The target was bacterial dihydrofolate reductase.

Target sequence: MIAMVVAMAENGVIGSRSDLPWYLPADLRHFKKLTTGKTVVMGRTTFQSIVARLGRPLPQRRNVVLTRDQSFHYRGVETIHDVSSIAPLADDVYVIGGAQVYAAALELADVLYVTEVHAVIDGDAHFPAIDAARWREVSRVRHAADAKNQYDYDFVVYERRHP

Starting minibinder: QKKGPLPPGGESRLVIYALLDRLFDLLEEYYATGDESLLPEIEALFENLREKARNPGMKKVLQEDYEEFLRIRKEHEEERQ

Folding the sequences together gives this model.
Amino acid sequence: MIAMVVAMAENGVIGSRSDLPWYLPADLRHFKKLTTGKTVVMGRTTFQSIVARLGRPLPQRRNVVLTRDQSFHYRGVETIHDVSSIAPLADDVYVIGGAQVYAAALELADVLYVTEVHAVIDGDAHFPAIDAARWREVSRVRHAADAKNQYDYDFVVYERRHP
Amino acid sequence: QKKGPLPPGGESRLVIYALLDRLFDLLEEYYATGDESLLPEIEALFENLREKARNPGMKKVLQEDYEEFLRIRKEHEEERQ
């Protein structure tokens, strides 16, 4: 099973160069619950940015970097070069971004774990449109903003429709 | 490639989540144990997050979390007296 884990605004924005577009610690906890102890796949730019700020790969997860750069290497981290290499990694694999990796792997995904943030946000990166002909909403849990979570948000699960 | 305060193109969420994930793990351990060896990394993470956050809502919540941390730290120090 290949899953994607993403948070997006009402206008499909998943990020901005200038700022974190929202602050939702509940979404962090949701992300952590889904991905801890799992195999996660991310792009090289995302991985390098995490290491630059944190000093190491994401803890408590098997970190896998998808890149076309054949020379890319990081100690203790597996590199793959084609989206077709995602499925063999494990029984369950979680694609966590960024935008280019989401776009490249969407057709291979079985499940989308989507946090839908109830805001319209300016940003320069988008998640691909979730086509209702291809994806069925199977779960939605609504949450209100509170003292620690800036916006209303829903934890939504989409499953690929069977042909 | 030139790097700004946050990574380009959608990666901002994951980088901030990586920092918060580490911070919350350390805070949980510190609140449970009072282990002072954790304090330098906790302080550095708060500083890193506050320096990089430009969103007013995020700044406010980070400040509130930092004040709670200081309060709990004071309680631990008093319990050790």
């Amino acid at each position: 099973m290949i899953a994607m884990v993403v948070a997006m605004a009402e206008n499909g924005v998943i990020g901005s160069r200038s700022d974190l577009p929202w602050y939702l610690p509940a979404d962090l906890r949701h992300f952590k619950k889904l991905t801890t102890g799992k195999t996660v796949v991310m792009g090289r730019t995302t991985f390098q940015s995490i290491v630059a700020r944190l000093g190491r790969p994401l803890p408590q997860r098997r970190n896998v970097v998808l890149t076309r750069d054949q020379s890319f290497h990081y100690r203790g981290v597996e590199t793959i070069h084609d989206v077709s290499s995602i499925a063999p990694l494990a029984d369950d694999v979680y694609v966590i971004g960024g935008a280019q990796v989401y776009a490249a792997a969407l057709e291979l995904a079985d499940v989308l774990y989507v946090t839908e943030v109830h805001a319209v946000i300016d940003g320069d990166a988008h998640f691909p449109a979730i086509d209702a002909a291809r994806w069925r909403e199977v779960s939605r849990v609504r949450h209100a903003a509170d003292a620690k979570n800036q916006y209303d948000y829903d934890f939504v699960v989409y499953e690929r429709r069977h042909p | 490639q030139k790097k700004g305060p946050l990574p380009p193109g959608g990666e901002s969420r994951l980088v901030i989540y990586a920092l918060l994930d580490r911070l919350f793990d350390l805070l949980e351990e510190y609140y449970a144990t009072g282990d002072e060896s954790l304090l330098p990394e906790i302080e550095a993470l708060f500083e890193n997050l506050r320096e990089k956050a430009r969103n007013p809502g995020m700044k406010k919540v980070l400040q509130e979390d930092y004040e709670e941390f200081l309060r709990i730290r004071k309680e631990h120090e008093e319990e050790r007296q």

All structures and outcomes described here were predicted by a model, and none was measured experimentally.

The first mutant, R22M with V61Y, performed about as well in silico as the starting binder, which served as the reference. In helix 1, M22 kept the packing on target L54 and removed a positive charge near target R56. In helix 3, Y61 reached target Q150 as well as Y23 and K148. Lost packing by binder Y17 and M58 may have offset these gains.

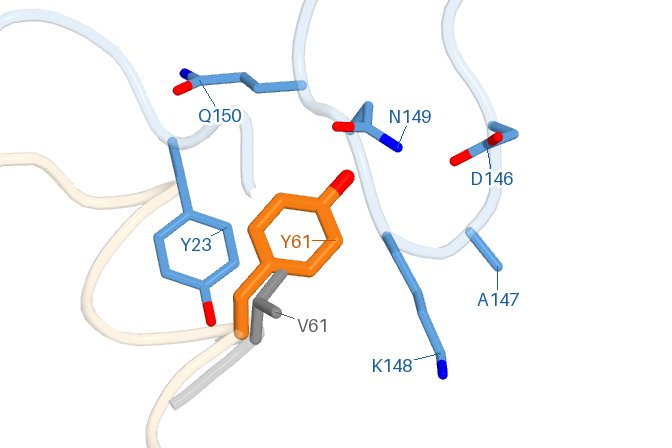
V61Y, with the old side chain in gray, the new one in orange, and target residues including Y23, K148 and Q150 in blue. Here and below, any dashes link polar atoms that lie close in one sampled model; only those that persist from model to model count as bonds in the text.

Y17T with V61L lowered computed binding. The mutant could not be placed reliably on the target. In the reference, Y17 on helix 1 hydrogen-bonded to target D27 and lay against L28 and F31. Threonine was probably too short to do the same, although V61L may also have contributed.

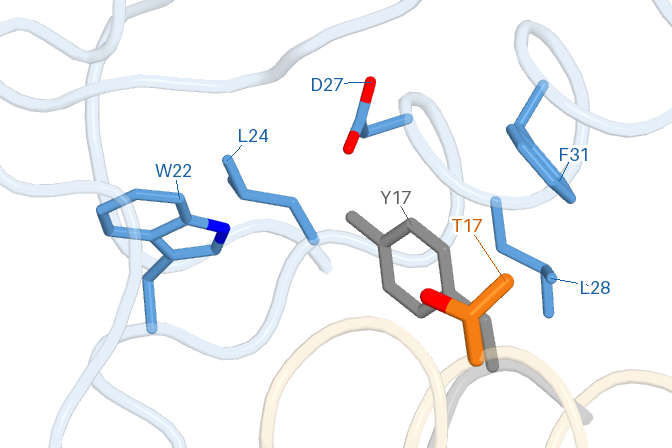
Y17T beside target D27, L28 and F31.

R54K with D65Y also underperformed in silico. Binder loop residue 54 still touched target D19 but lost its backbone hydrogen bond to it. On helix 3, Y65 merely rested against target K148, where aspartate had formed a salt bridge. Either lost polar interaction could explain the decline.

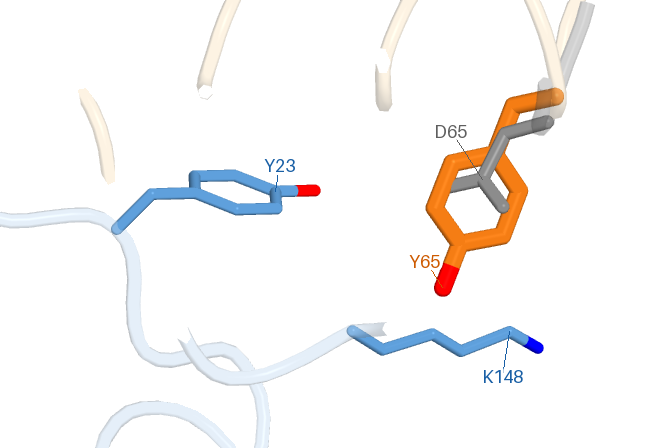
D65Y with target Y23 and K148.

With Y17R and A18R, computed binding fell sharply, and no dependable pose emerged. Binder Y17 had lain against target L28 and F31, while A18 had grazed target I50, L54 and L58. Two long, charged side chains probably suited this greasy surface poorly.

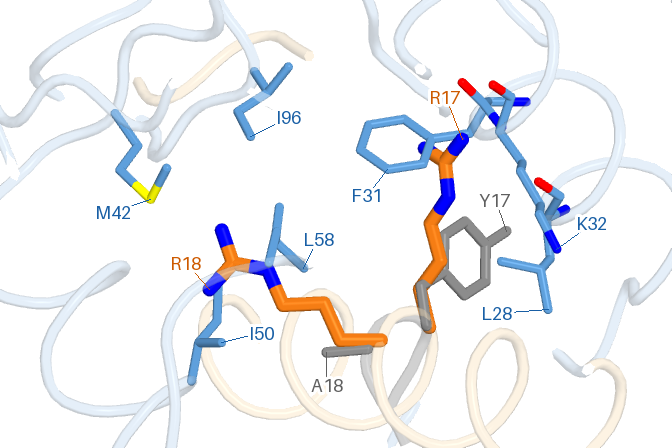
Y17R and A18R laid onto the reference pose, among target L28, F31, I50 and L58.

N48Q with V61Q left computed binding essentially unchanged. From helix 2, the longer Q48 hydrogen-bonded to the backbone of target R53. Binder Q61 kept target Y23 but let go of K148, and binder F24 lost target P25. Position 61 appeared able to accept a polar side chain.

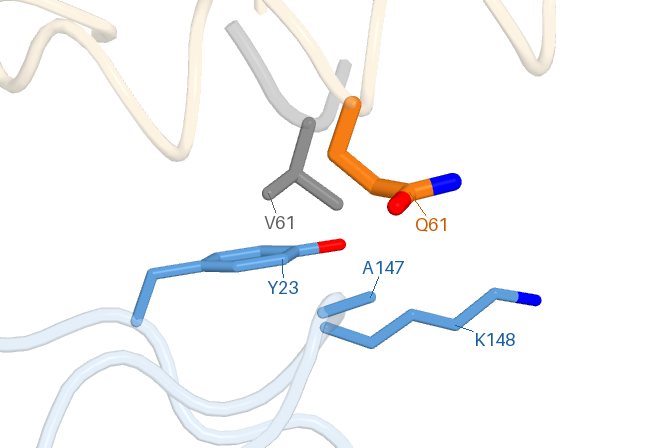
V61Q near target Y23, A147 and K148.

The P5S and E11T mutant roughly matched the reference in silico. In the binder's N-terminal loop, S5 lost the backbone hydrogen bond to target R53. Early in helix 1, T11 gave up target T45 but hydrogen-bonded to T46. These changes either mattered little or cancelled out.

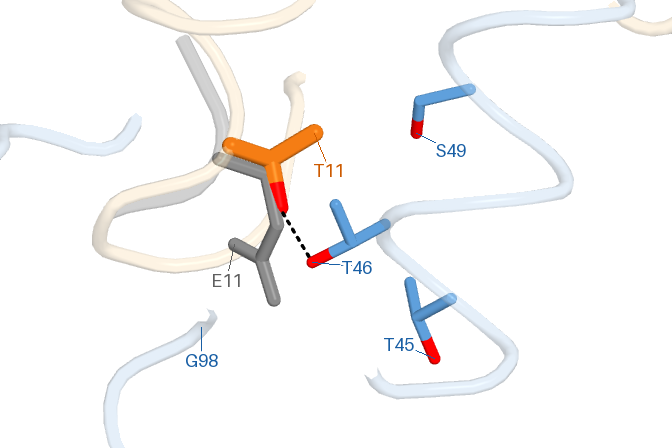
E11T beside target T45, T46 and S49.

Pairing E11G with R54Q made no clear difference to computed binding. Glycine gave up the packing on target T45 and T46, and Q54 touched target D19 without the backbone hydrogen bond. Since that bond seemed dispensable here, D65Y became the likelier cause of the drop seen with R54K, though it was never tested alone.

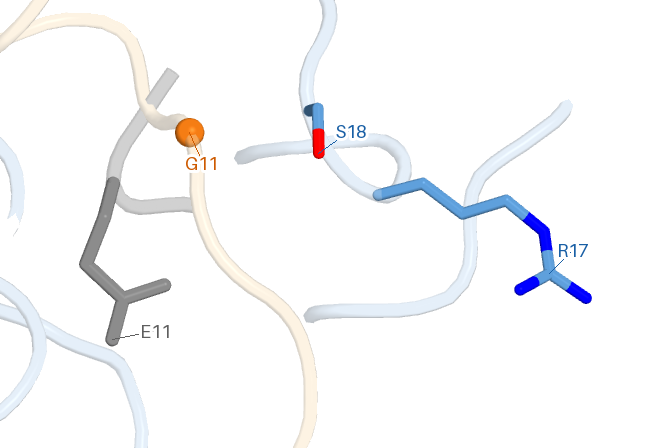
E11G near target R17 and S18, with the reference binder laid onto the new pose.

S12M with Y17R underperformed by a wide margin in silico and gave no trustworthy pose. Binder S12 had only brushed target S16, D19 and L20, and methionine may have crowded that loop. The stronger suspicion fell on losing binder Y17, the feature shared by all three mutants that could not be placed. Arginine could in principle pair with target D27, but it offered no aromatic ring for L28 and F31.

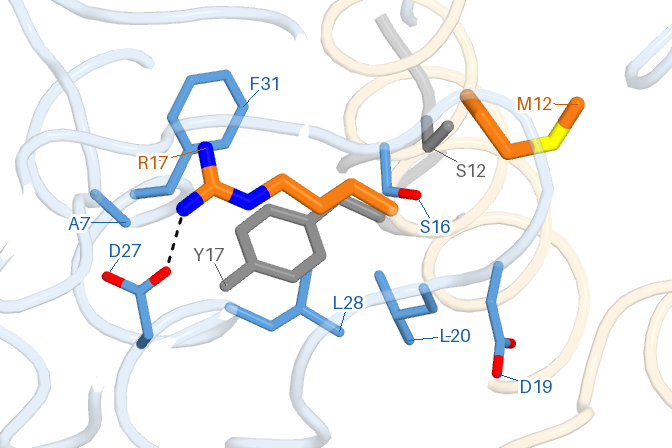
Y17R and S12M with target D19, L20, D27, L28 and F31.

Computed binding held steady with L6S and P8G. Both binder loop positions made only glancing contacts before and after, ending up near target R17, so there was probably little side-chain packing to lose.

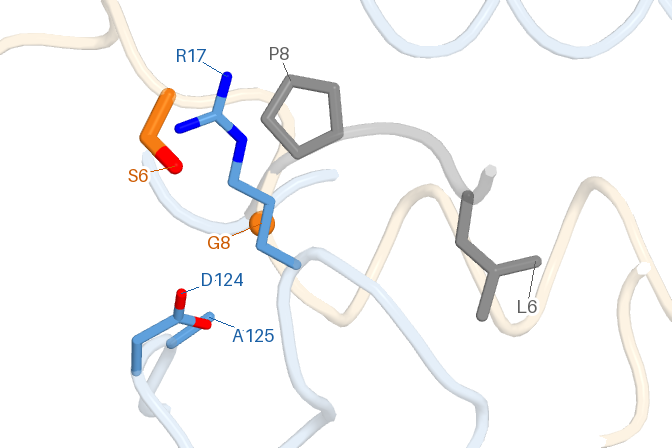
L6S and P8G near target R17, D124 and A125, with the reference binder superposed on the new pose.

P7A with P8A likewise came out level in silico. Binder residue 7 exchanged target S49 for A125, while residue 8 stayed on the fringe. The loop did not seem to depend on the rigidity of these prolines.

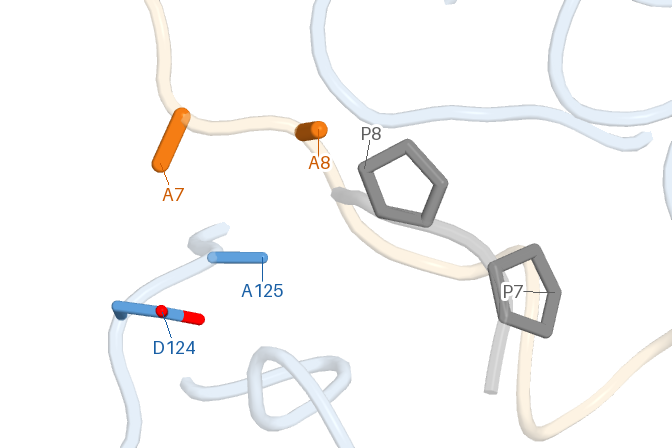
P7A and P8A beside target D124 and A125, with the reference binder overlaid on the new pose.

Combining P7A with E11A hardly moved computed binding. Binder A7 had no persistent partner, and A11 only skimmed target T46 and S49. The original packing at these positions again looked expendable, and the starting binder remained the reference.

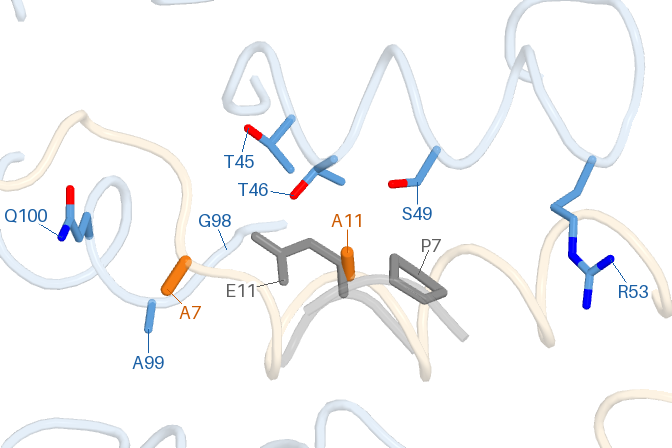
E11A and P7A with target T45, T46, S49 and R53.

S12A with G57F outperformed the reference by a large margin in silico. On helix 3, G57 had scarcely reached target Q150, whereas phenylalanine settled against target Y23, K148, N149 and Q150. Binder A12 stayed in marginal contact with target D19, and binder M58 lost target L20. A ring covering previously unused surface was the likeliest explanation, though alanine's preference for helices may have helped. Both substitutions were carried into the new reference.

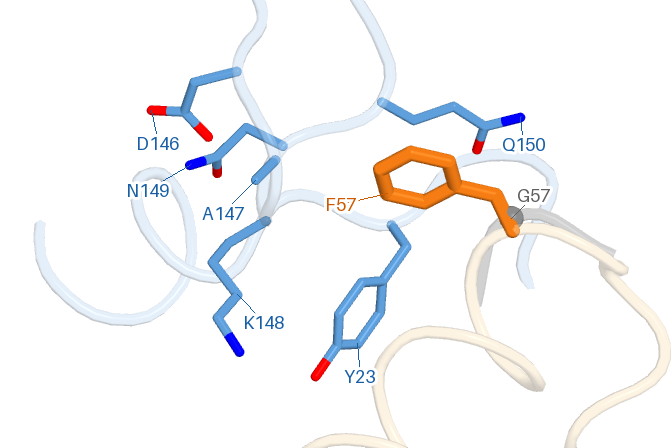
G57F among target Y23, K148, N149 and Q150.

On that background, K52E with M58V sent computed binding down. On helix 2, E52 replaced a like-charge pairing with a salt bridge to target R53, and V58 still touched target Y23, so the direct contacts did not explain the result. Elsewhere, binder L19, N55 and V61 lost contacts with target L54, Q150 and K148, respectively. A β-branched valine might have disturbed helix 3, or the new salt bridge might have shifted the binder.

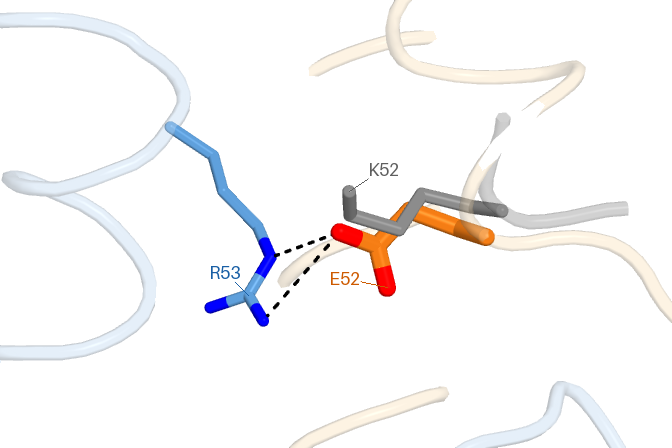
K52E beside target R53.

Computed binding went up with E11G and D21E. On helix 1, E21 kept the salt bridge to target R61 and the packing on K32, but no longer paired with that lysine's charge. Binder G11 shed its packing on target T45 and T46. Binder L6 gained a backbone hydrogen bond to target S18, while binder N48 lost a hydrogen bond to the backbone of target R53. Glycine may have let the neighbouring loop settle, or glutamate's extra reach may have suited target R61, but the contacts could not decide between them. This mutant became the reference.

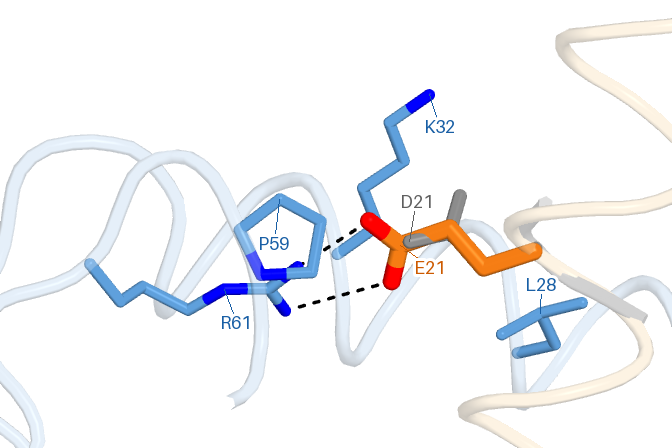
D21E with target L28, K32, P59 and R61.

P5F with P7A was on a par with that reference in silico and was not kept. Binder F5 leaned on target S18 in place of the backbone hydrogen bond to R53, and A7 largely withdrew from target T46 and S49. Binder L6 lost its hydrogen bond too, but new packing by binder P8 and A12 may have compensated.

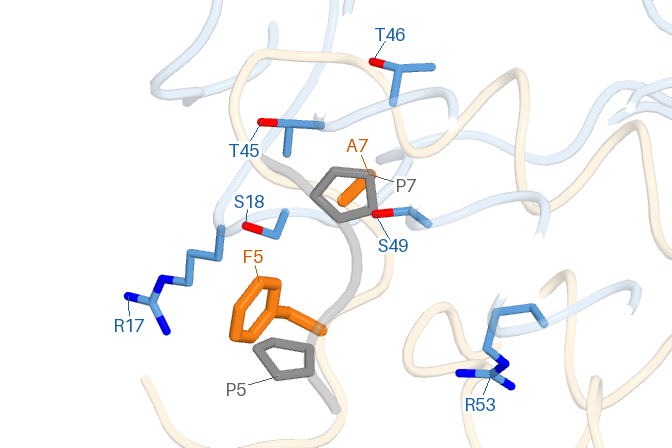
P7A and P5F near target S18, T46, S49 and R53.

The best design overall carried E11G, S12A, D21E and G57F. It far outperformed the starting binder in silico, and its interface was predicted with confidence.

Final sequence: QKKGPLPPGGGARLVIYALLERLFDLLEEYYATGDESLLPEIEALFENLREKARNPFMKKVLQEDYEEFLRIRKEHEEERQ

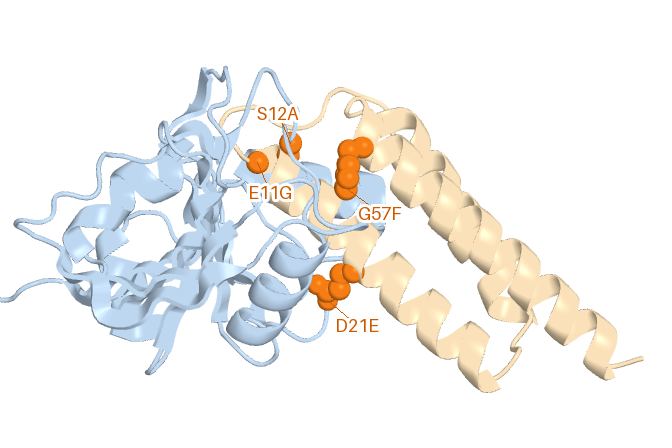
The whole final complex, with the target in pale blue, the binder in pale orange and the side chains that differ from the start as orange spheres.

Against this target, the predictions favored a binder anchored by helix 1, with tyrosine at position 17 offering a hydrogen bond to target D27 and a ring to L28 and F31. Binder R13 also paired with target D27, while hydrophobic L14, V15, I16 and L19 covered target L20, F31, I50 and L54, though these binder positions were never varied. An acidic residue at 21 engaged target R61, and glutamate there was favored together with glycine at 11.

On helix 3, the predictions favored phenylalanine at 57 against target Y23 and the K148 to Q150 loop, in company with alanine at 12 on helix 1, and probably an acidic residue at 65 for target K148. Binder positions 5 to 8, 11, 22 and 48 tolerated the changes tried, and 61 accepted tyrosine or glutamine. The predictions argued most strongly against replacing binder Y17, particularly alongside bulky residues at 12 or 18. They also disfavored R54K with D65Y, and K52E with M58V despite its added salt bridge.